Antibody Fv variants against a four helix bundle protein

Target, a four helix bundle protein from the Bacteroidota/Chlorobiota group: MSSYKDLDIYQISLSLFLKTHPFTLKLPKHELYELGNQLRRSSDSVNTNIVEGYGRRSYKNDFIKFLVYSEASCLETISHLEKIKVLYPYLSQESEDLLNNYNLLGGKIHSFKEYVRSKWRC

Starting antibody Fv: VH: QVQLQQSGPRLVRPSQTLSLTCAISGDSISSSPADWSWIRQSPSRGLEWLGRTHYYSWWSNEYAVSVKSRITVNPDTSRNQFTLQLNSVTPEDTALYYCARGKFFDGGLYFDYWGQGTLVTVSS VL: QSALTQPASVSGSPGQSITISCTGTSSDIFDANLVTWYQQHPDKAPKVLLYYVSKRASGVSSRFSGSKSGNTASLTISGLQAEDQADYHCSSKADITTIVFGGGTKLTVL

The two are predicted to dock like this:
Amino acid sequence: MSSYKDLDIYQISLSLFLKTHPFTLKLPKHELYELGNQLRRSSDSVNTNIVEGYGRRSYKNDFIKFLVYSEASCLETISHLEKIKVLYPYLSQESEDLLNNYNLLGGKIHSFKEYVRSKWRC
Amino acid sequence: QVQLQQSGPRLVRPSQTLSLTCAISGDSISSSPADWSWIRQSPSRGLEWLGRTHYYSWWSNEYAVSVKSRITVNPDTSRNQFTLQLNSVTPEDTALYYCARGKFFDGGLYFDYWGQGTLVTVSS
Amino acid sequence: QSALTQPASVSGSPGQSITISCTGTSSDIFDANLVTWYQQHPDKAPKVLLYYVSKRASGVSSRFSGSKSGNTASLTISGLQAEDQADYHCSSKADITTIVFGGGTKLTVL
């Protein structure tokens, strides 16, 4: 492995952001700067925190810290999608699909964080 | 010592439901996060991942496209086991079925513990 | 559905090196970096050898090595031994959430 781009959690979080971003544009116009904006920001943060953590990987505790942030952003993203699923029934199936994908991603980020905690060597 | 012990019938008639159980010892099915998968093997298809159940914030499932319309994988936390149900079986579903624990590592996934395998024959 | 192609069989003599390939059919989904290799002896469940292209699982001999080029991952076994005679399987992700195995390769040690 020679780059953060080789991490599965990077590739998945980027792919999910690229699905989530246009999904937010299907929300009612008033949500563009409300739930839509919050969802775009949190879903992007899942990915960018992985990148920043990797950039700090020489310092194990820094790497872990940003993986904690990424996991937290993943949970925040899940929370926004749960609200959208209930508030906008016409988006419920696509919301459910994204929710299941972020639940899987959250598990993967958590596992990688625990791997770094126990096995990472600087 | 993690062990996966499989049980279930070895002969199933066409159009019926194939049901298998995987009991887990030495680990908790709810230990976060884990991937509990079913994989089958046949001479014509090799190894074929069928689907999983996993827990992070809730129990959710992912299934292979080829069986998605017929498959259900369920956790049973009270018995520390998980099950496979594959509906409307045909002779093409004859295979050696494995349950397996998936381990996420360095962003990847591999199956580190496997059940003993159950050869299921689908015929009249 | 299988998106990974492996040769059906390969053979080699003791002491030689052999290579088994695993080729994906679509670069939009397949990521050779996420390839995992399994060894399976007769009547046994598969056992992980390599993951993430070239990382060896615990206890796996350095005779087993991995590489990738484009849509192809490769497993190389150097210093071939009789006990290396087995089936070898690759796996990778099929999409964001699903997994696929290659068709498997039977290695015969002559």

The site is almost entirely helical. The heavy chain mainly covers the stretch from target L99 to Y115, with CDR-H2 gathered around target N103 and reaching across to target E71, L75 and I78. The light chain mainly meets the N-terminal region, including target D8, Q11, S15 and K19. Residues are numbered sequentially along each chain, not by an antibody scheme. All structures here, and all judgements of whether a mutation helps, harms or preserves binding, are computed rather than measured.

Step 1 applies heavy-chain G107→V and light-chain T97→I to the starting design. The modelled interface deteriorates sharply. Beforehand, the glycine in CDR-H3 only grazes target D8, and the threonine in CDR-L3 rests against target L104. The variant cannot be placed reliably on the target, so there are no new contacts to read. Valine may crowd the loop or forbid a backbone shape that glycine allows, and isoleucine may fit poorly where the smaller, polar threonine sits, but the two effects cannot be separated. The start remains the working design.

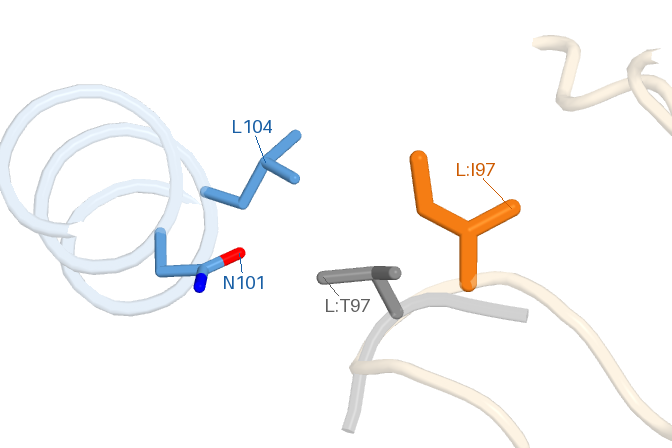
Light-chain T97→I, with the old side chain in gray, the new one in orange, and target N101 and L104 in blue. Each close-up shows one of several predicted models, with close polar atoms joined by dashes; the description keeps to bonds found in a majority of the models.

Step 2 makes light-chain K93→R in CDR-L3, and the modelled interface improves. Lysine forms a salt bridge with target D8, and arginine keeps it, so the contacts alone do not explain the gain. Arginine's longer reach and flat guanidinium group may meet the carboxylate in a better geometry. The mutation enters the working design.

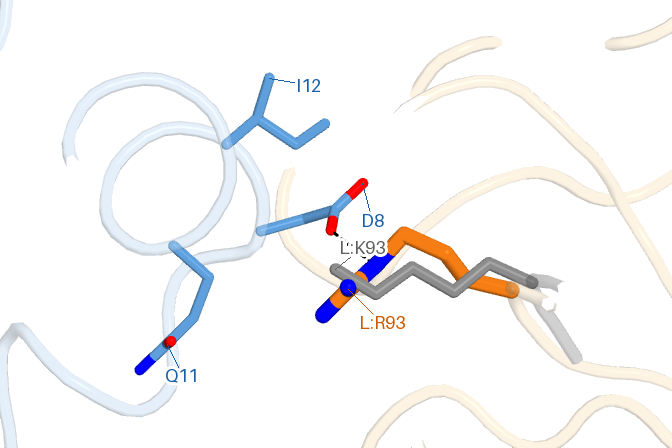
Light-chain K93→R, shown with target D8, Q11 and I12.

Step 3 changes the same position, light-chain R93→N. The result is a large deterioration of the modelled interface. The short, neutral asparagine hardly reaches target D8, and the salt bridge is gone. Elsewhere, heavy-chain Y56 loses its contact with target L75. Taken together, lysine, arginine and asparagine suggest that target D8 is best served by a long, positively charged partner. Arginine stays.

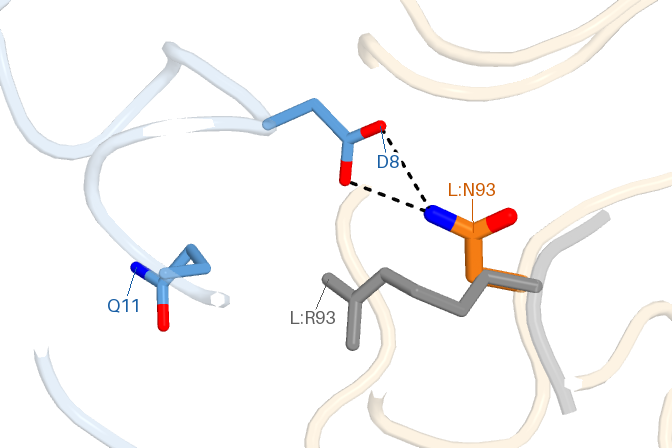
Light-chain R93→N, shown with target D8 and Q11.

In step 4, heavy-chain F104→I in CDR-H3, the modelled interface deteriorates markedly. Phenylalanine lies against both target L104 and K108, while isoleucine retains only target K108. Those two residues are a helical turn apart, and a broad ring can probably span them where a shorter, branched side chain cannot. Being hydrophobic seems not to be enough here, and the working design keeps phenylalanine.

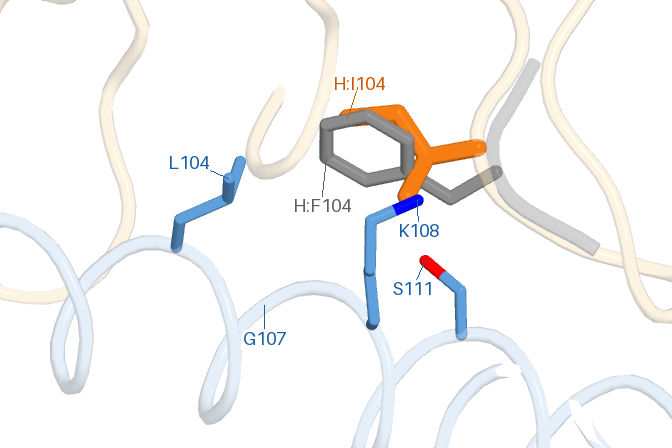
Heavy-chain F104→I beside target L104, G107, K108 and S111.

Step 5 is heavy-chain P33→L in CDR-H1. The modelled interface deteriorates. Proline sits against target G107 and H110, where the glycine's lack of a side chain lets a compact residue come close to the helix. Leucine contacts target E114 and Y115 instead, and the antibody shifts on the target. Backbone hydrogen bonds appear from heavy-chain S32 to target S111 and from heavy-chain F104 to target K108. However, heavy-chain Y56 comes away from target L75 and N103, heavy-chain S57 loses its backbone hydrogen bond to target N103, and heavy-chain R52 ends up near target K108, another positive charge. The disturbance to CDR-H2 appears to outweigh the new bonds. Proline is retained.

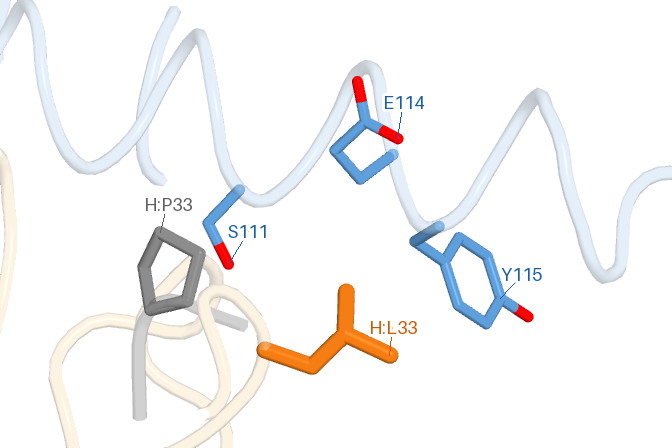
Heavy-chain P33→L with target S111, E114 and Y115, the old binder laid onto the new pose.

Step 6 introduces heavy-chain S57→D in CDR-H2, and the modelled interface deteriorates severely. Serine makes a backbone hydrogen bond to target N103, whereas the aspartate variant has no dependable placement on the target. One possible reason is that a carboxylate is costly to bury close to hydrophobic target L75 and I78. The mutation is dropped.

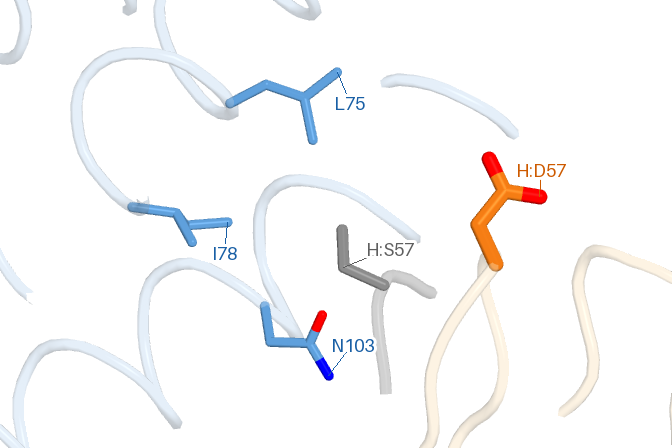
Heavy-chain S57→D with target L75, I78 and N103, the variant laid onto the earlier design's pose.

Step 7 pairs heavy-chain W58→R in CDR-H2 with heavy-chain L109→D in CDR-H3. The modelled interface improves. Tryptophan lies against target I78, L99 and N103, with a hydrogen bond to target N100 and a backbone hydrogen bond to target N103. Arginine gives up target I78 and N100, keeps the rest, and adds a salt bridge to target E96, although it also approaches the positive target K85. In CDR-H3, leucine only brushes target K108, while aspartate forms a salt bridge with it, at the price of sitting near the negative target D8.

Around these changes, heavy-chain S57 gains a further hydrogen bond to target N103, heavy-chain F105 meets target S111, and light-chain K55 hydrogen bonds to target Y115, while heavy-chain D106 leaves target F112. The new salt bridges plausibly outweigh the nearby like charges, but neither mutation can be credited alone. Both pass into the working design.

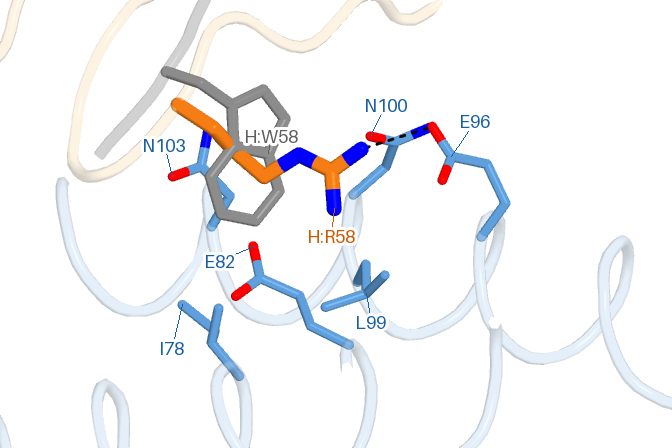
Heavy-chain W58→R among target I78, E82, E96, L99, N100 and N103.

Step 8, heavy-chain S57→N, leaves the modelled interface essentially unchanged. Asparagine keeps the backbone hydrogen bond to target N103 and trades serine's other hydrogen bond to that residue for contact with target L75. Heavy-chain H54 also stops packing against target N103. Asparagine is about the size of aspartate, so its acceptance points to charge more than bulk as the trouble in step 6. With no clear gain, the working design keeps serine.

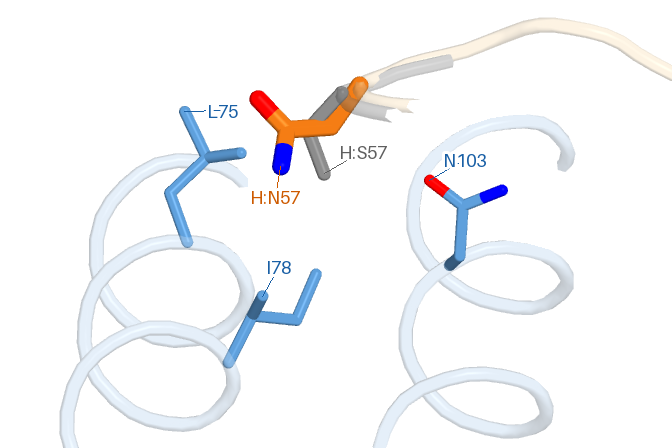
Heavy-chain S57→N beside target L75, I78 and N103.

Step 9 combines heavy-chain S60→N with light-chain R93→Y, and the modelled interface deteriorates greatly. The serine, in CDR-H2, hydrogen bonds to target N100 and N103, while asparagine merely rests against target N103. Tyrosine hydrogen bonds to target K108 but gives up the salt bridge to target D8. Heavy-chain S57 and R58 both lose their backbone hydrogen bonds to target N103, and heavy-chain R58 loses its packing there too. A new hydrogen bond from heavy-chain R58 to target N100 and new contacts from heavy-chain F104 to target D8 and S111 evidently do not compensate. Polar contacts suffer on both chains, so either mutation could contribute, and neither is kept.

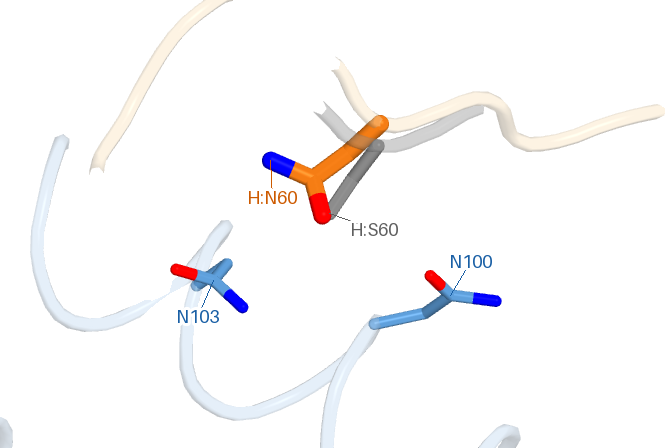
Heavy-chain S60→N, shown with target N100 and N103.

With step 10, heavy-chain G102→L in CDR-H3, the modelled interface improves. Neither glycine nor leucine makes a consistent contact with the target, so the effect seems indirect. Heavy-chain F105 moves from target S111 to Y115, and heavy-chain D106 also settles against target Y115, while light-chain K55 loses its hydrogen bond to that tyrosine. Light-chain Y52 gains a hydrogen bond to the backbone of target D8. Leucine may stiffen the loop or fill space within the antibody, changing how nearby residues are presented. It joins the working design.

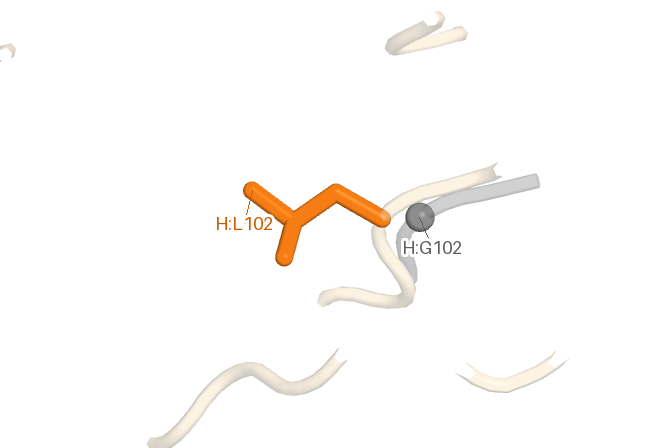
Heavy-chain G102→L, with no target residue close enough to be drawn.

Step 11 makes heavy-chain Y56→Q and heavy-chain R58→K, both in CDR-H2. A steep deterioration of the modelled interface follows. The tyrosine hydrogen bonds to target E71 and nestles among target E71, L75, N103, G106, G107 and H110, while the arginine bridges to target E96 and lies along target L99 and N103. No trustworthy arrangement emerges for the variant. Lysine preserves the charge, whereas glutamine cannot replace the ring's broad surface, so losing tyrosine is the likelier cause, though this step does not isolate it. The working design is unaltered.

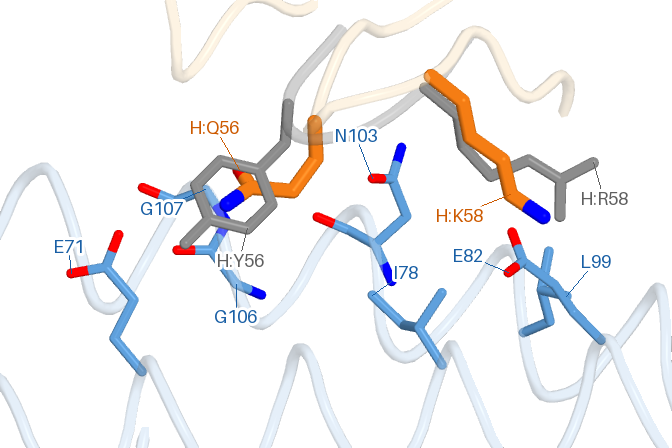
Heavy-chain Y56→Q and R58→K with target E71, I78, E82, L99, N103, G106 and G107, the variant laid onto the earlier design's pose.

Step 12 is light-chain A32→N in CDR-L1, and the modelled interface holds about level. Alanine has no lasting contact with the target, and asparagine reaches target Q11. The added contact brings no evident benefit, perhaps because it only repays the cost of taking water away from the polar groups. Alanine remains.

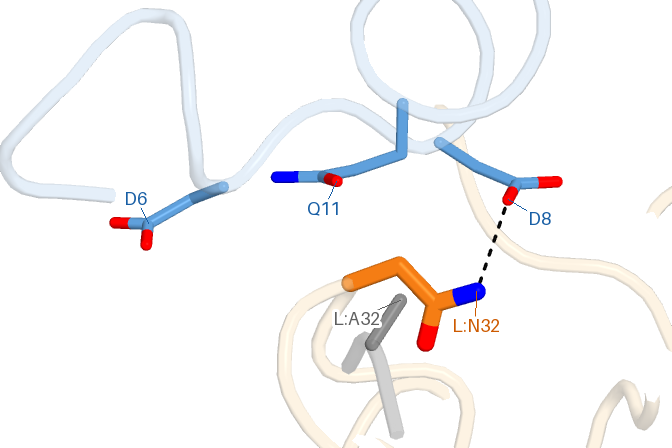
Light-chain A32→N near target D6, D8 and Q11.

Step 13 brings together heavy-chain F104→L and heavy-chain D106→E in CDR-H3. The modelled interface deteriorates. In the working design, phenylalanine covers target L104, G107 and K108, and leucine exchanges all of this for a backbone hydrogen bond to target S111. Aspartate touches target Y115, while the longer glutamate touches target F112. Also lost are the packing of heavy-chain S60 against target N103, that of light-chain R93 against target I12, and the hydrogen bond from light-chain Y52 to the backbone of target D8. Losing the ring would fit step 4 as an explanation, but the glutamate may share the responsibility. Neither mutation is carried forward.

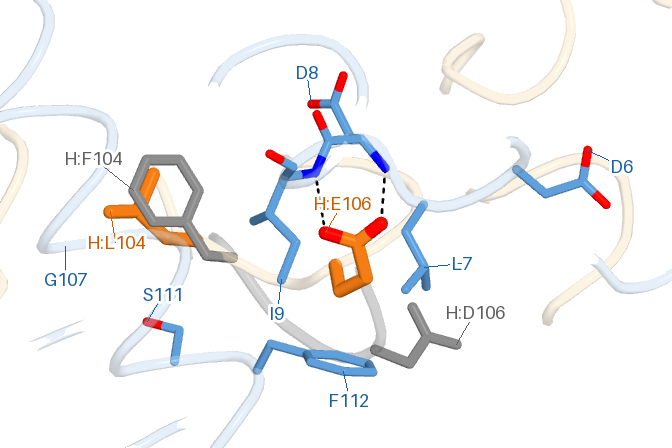
Heavy-chain F104→L and D106→E, shown with target D6, L7, D8, I9, G107, S111 and F112.

In step 14, heavy-chain F104→V is made alone, and the modelled interface deteriorates. Valine touches target S111 and leaves the patch of target L104, G107 and K108. Heavy-chain S60 gains a hydrogen bond to target N100 but loses its packing against target N103, heavy-chain F105 comes off target Y115, and light-chain Y52 again loses its bond to the backbone of target D8. None of the three aliphatic replacements reaches target L104, which supports the idea that this patch needs the ring's length and flat face. Phenylalanine stays.

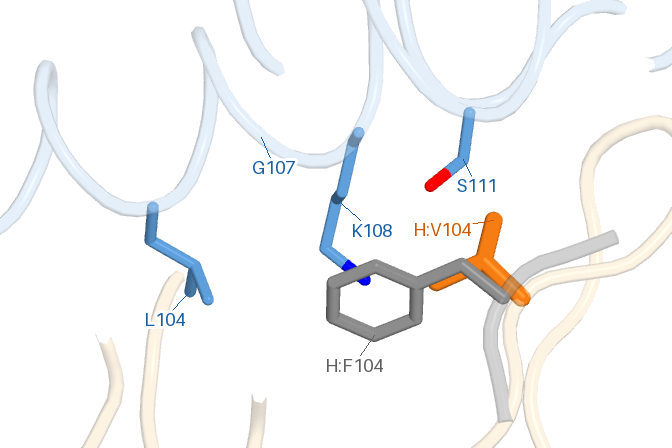
Heavy-chain F104→V beside target L104, G107, K108 and S111.

Step 15 takes heavy-chain S60→N by itself. The modelled interface deteriorates. Serine fits against target N100 and N103 and hydrogen bonds to the latter, and asparagine keeps only the contacts with target N103. Heavy-chain R58 and N61 gain hydrogen bonds to target N100, and heavy-chain Y56 reaches target I78. In exchange, heavy-chain R58 loses its backbone hydrogen bond to target N103, heavy-chain Y56 leaves target H110, and heavy-chain R52 leaves target L104. The same backbone bond disappears in step 9, suggesting that the larger side chain nudges CDR-H2 out of its close fit. Serine is kept.

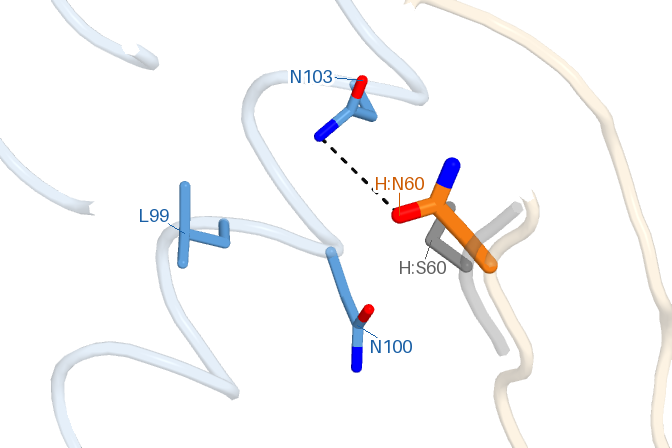
Heavy-chain S60→N, shown with target L99, N100 and N103.

The best design of the series is the working design from step 10, carrying light-chain K93→R and heavy-chain W58→R, G102→L and L109→D. Its modelled interface is greatly improved over the start and is predicted with confidence.

Final antibody Fv: VH: QVQLQQSGPRLVRPSQTLSLTCAISGDSISSSPADWSWIRQSPSRGLEWLGRTHYYSRWSNEYAVSVKSRITVNPDTSRNQFTLQLNSVTPEDTALYYCARLKFFDGGDYFDYWGQGTLVTVSS VL: QSALTQPASVSGSPGQSITISCTGTSSDIFDANLVTWYQQHPDKAPKVLLYYVSKRASGVSSRFSGSKSGNTASLTISGLQAEDQADYHCSSRADITTIVFGGGTKLTVL

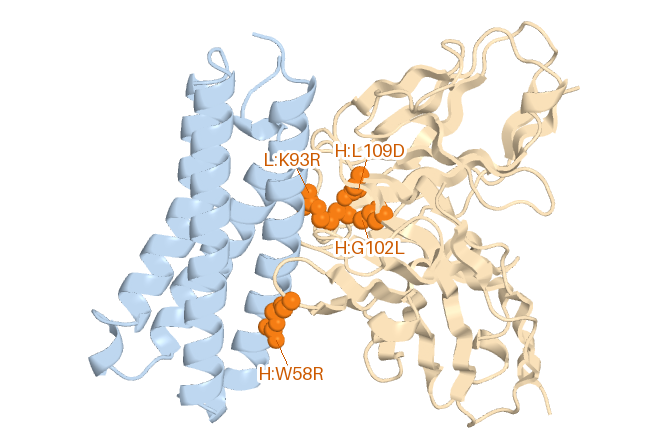
The whole final complex, with the target in pale blue, the antibody in pale orange, and the side chains that differ from the start as orange spheres.

Against this target, the predictions favor aromatic rings on the helical face around target G107. Heavy-chain Y56 lies across target G106 and G107 and hydrogen bonds to target E71, while heavy-chain F104 spans target L104 to K108. Beside them, the predictions favor a compact heavy-chain P33 and small, neutral, polar residues around target N103: serine at heavy-chain position 60, and serine or asparagine at heavy-chain position 57.

They also favor opposite charges for the target's charged side chains. The clearest case is light-chain R93 facing target D8. Heavy-chain R58 facing target E96 and heavy-chain D109 facing target K108 are supported only as a pair. Leucine is preferred to glycine at heavy-chain position 102, apparently for its effect on CDR-H3.

The predictions argue against an aliphatic residue at heavy-chain position 104, a negative charge at heavy-chain position 57, leucine at heavy-chain position 33, asparagine at heavy-chain position 60, and a neutral residue at light-chain position 93. Heavy-chain Y56→Q with R58→K, and heavy-chain G107→V with light-chain T97→I, are disfavored as combinations. A new contact counts for little in these models when it displaces those around target N103, L104 and D8.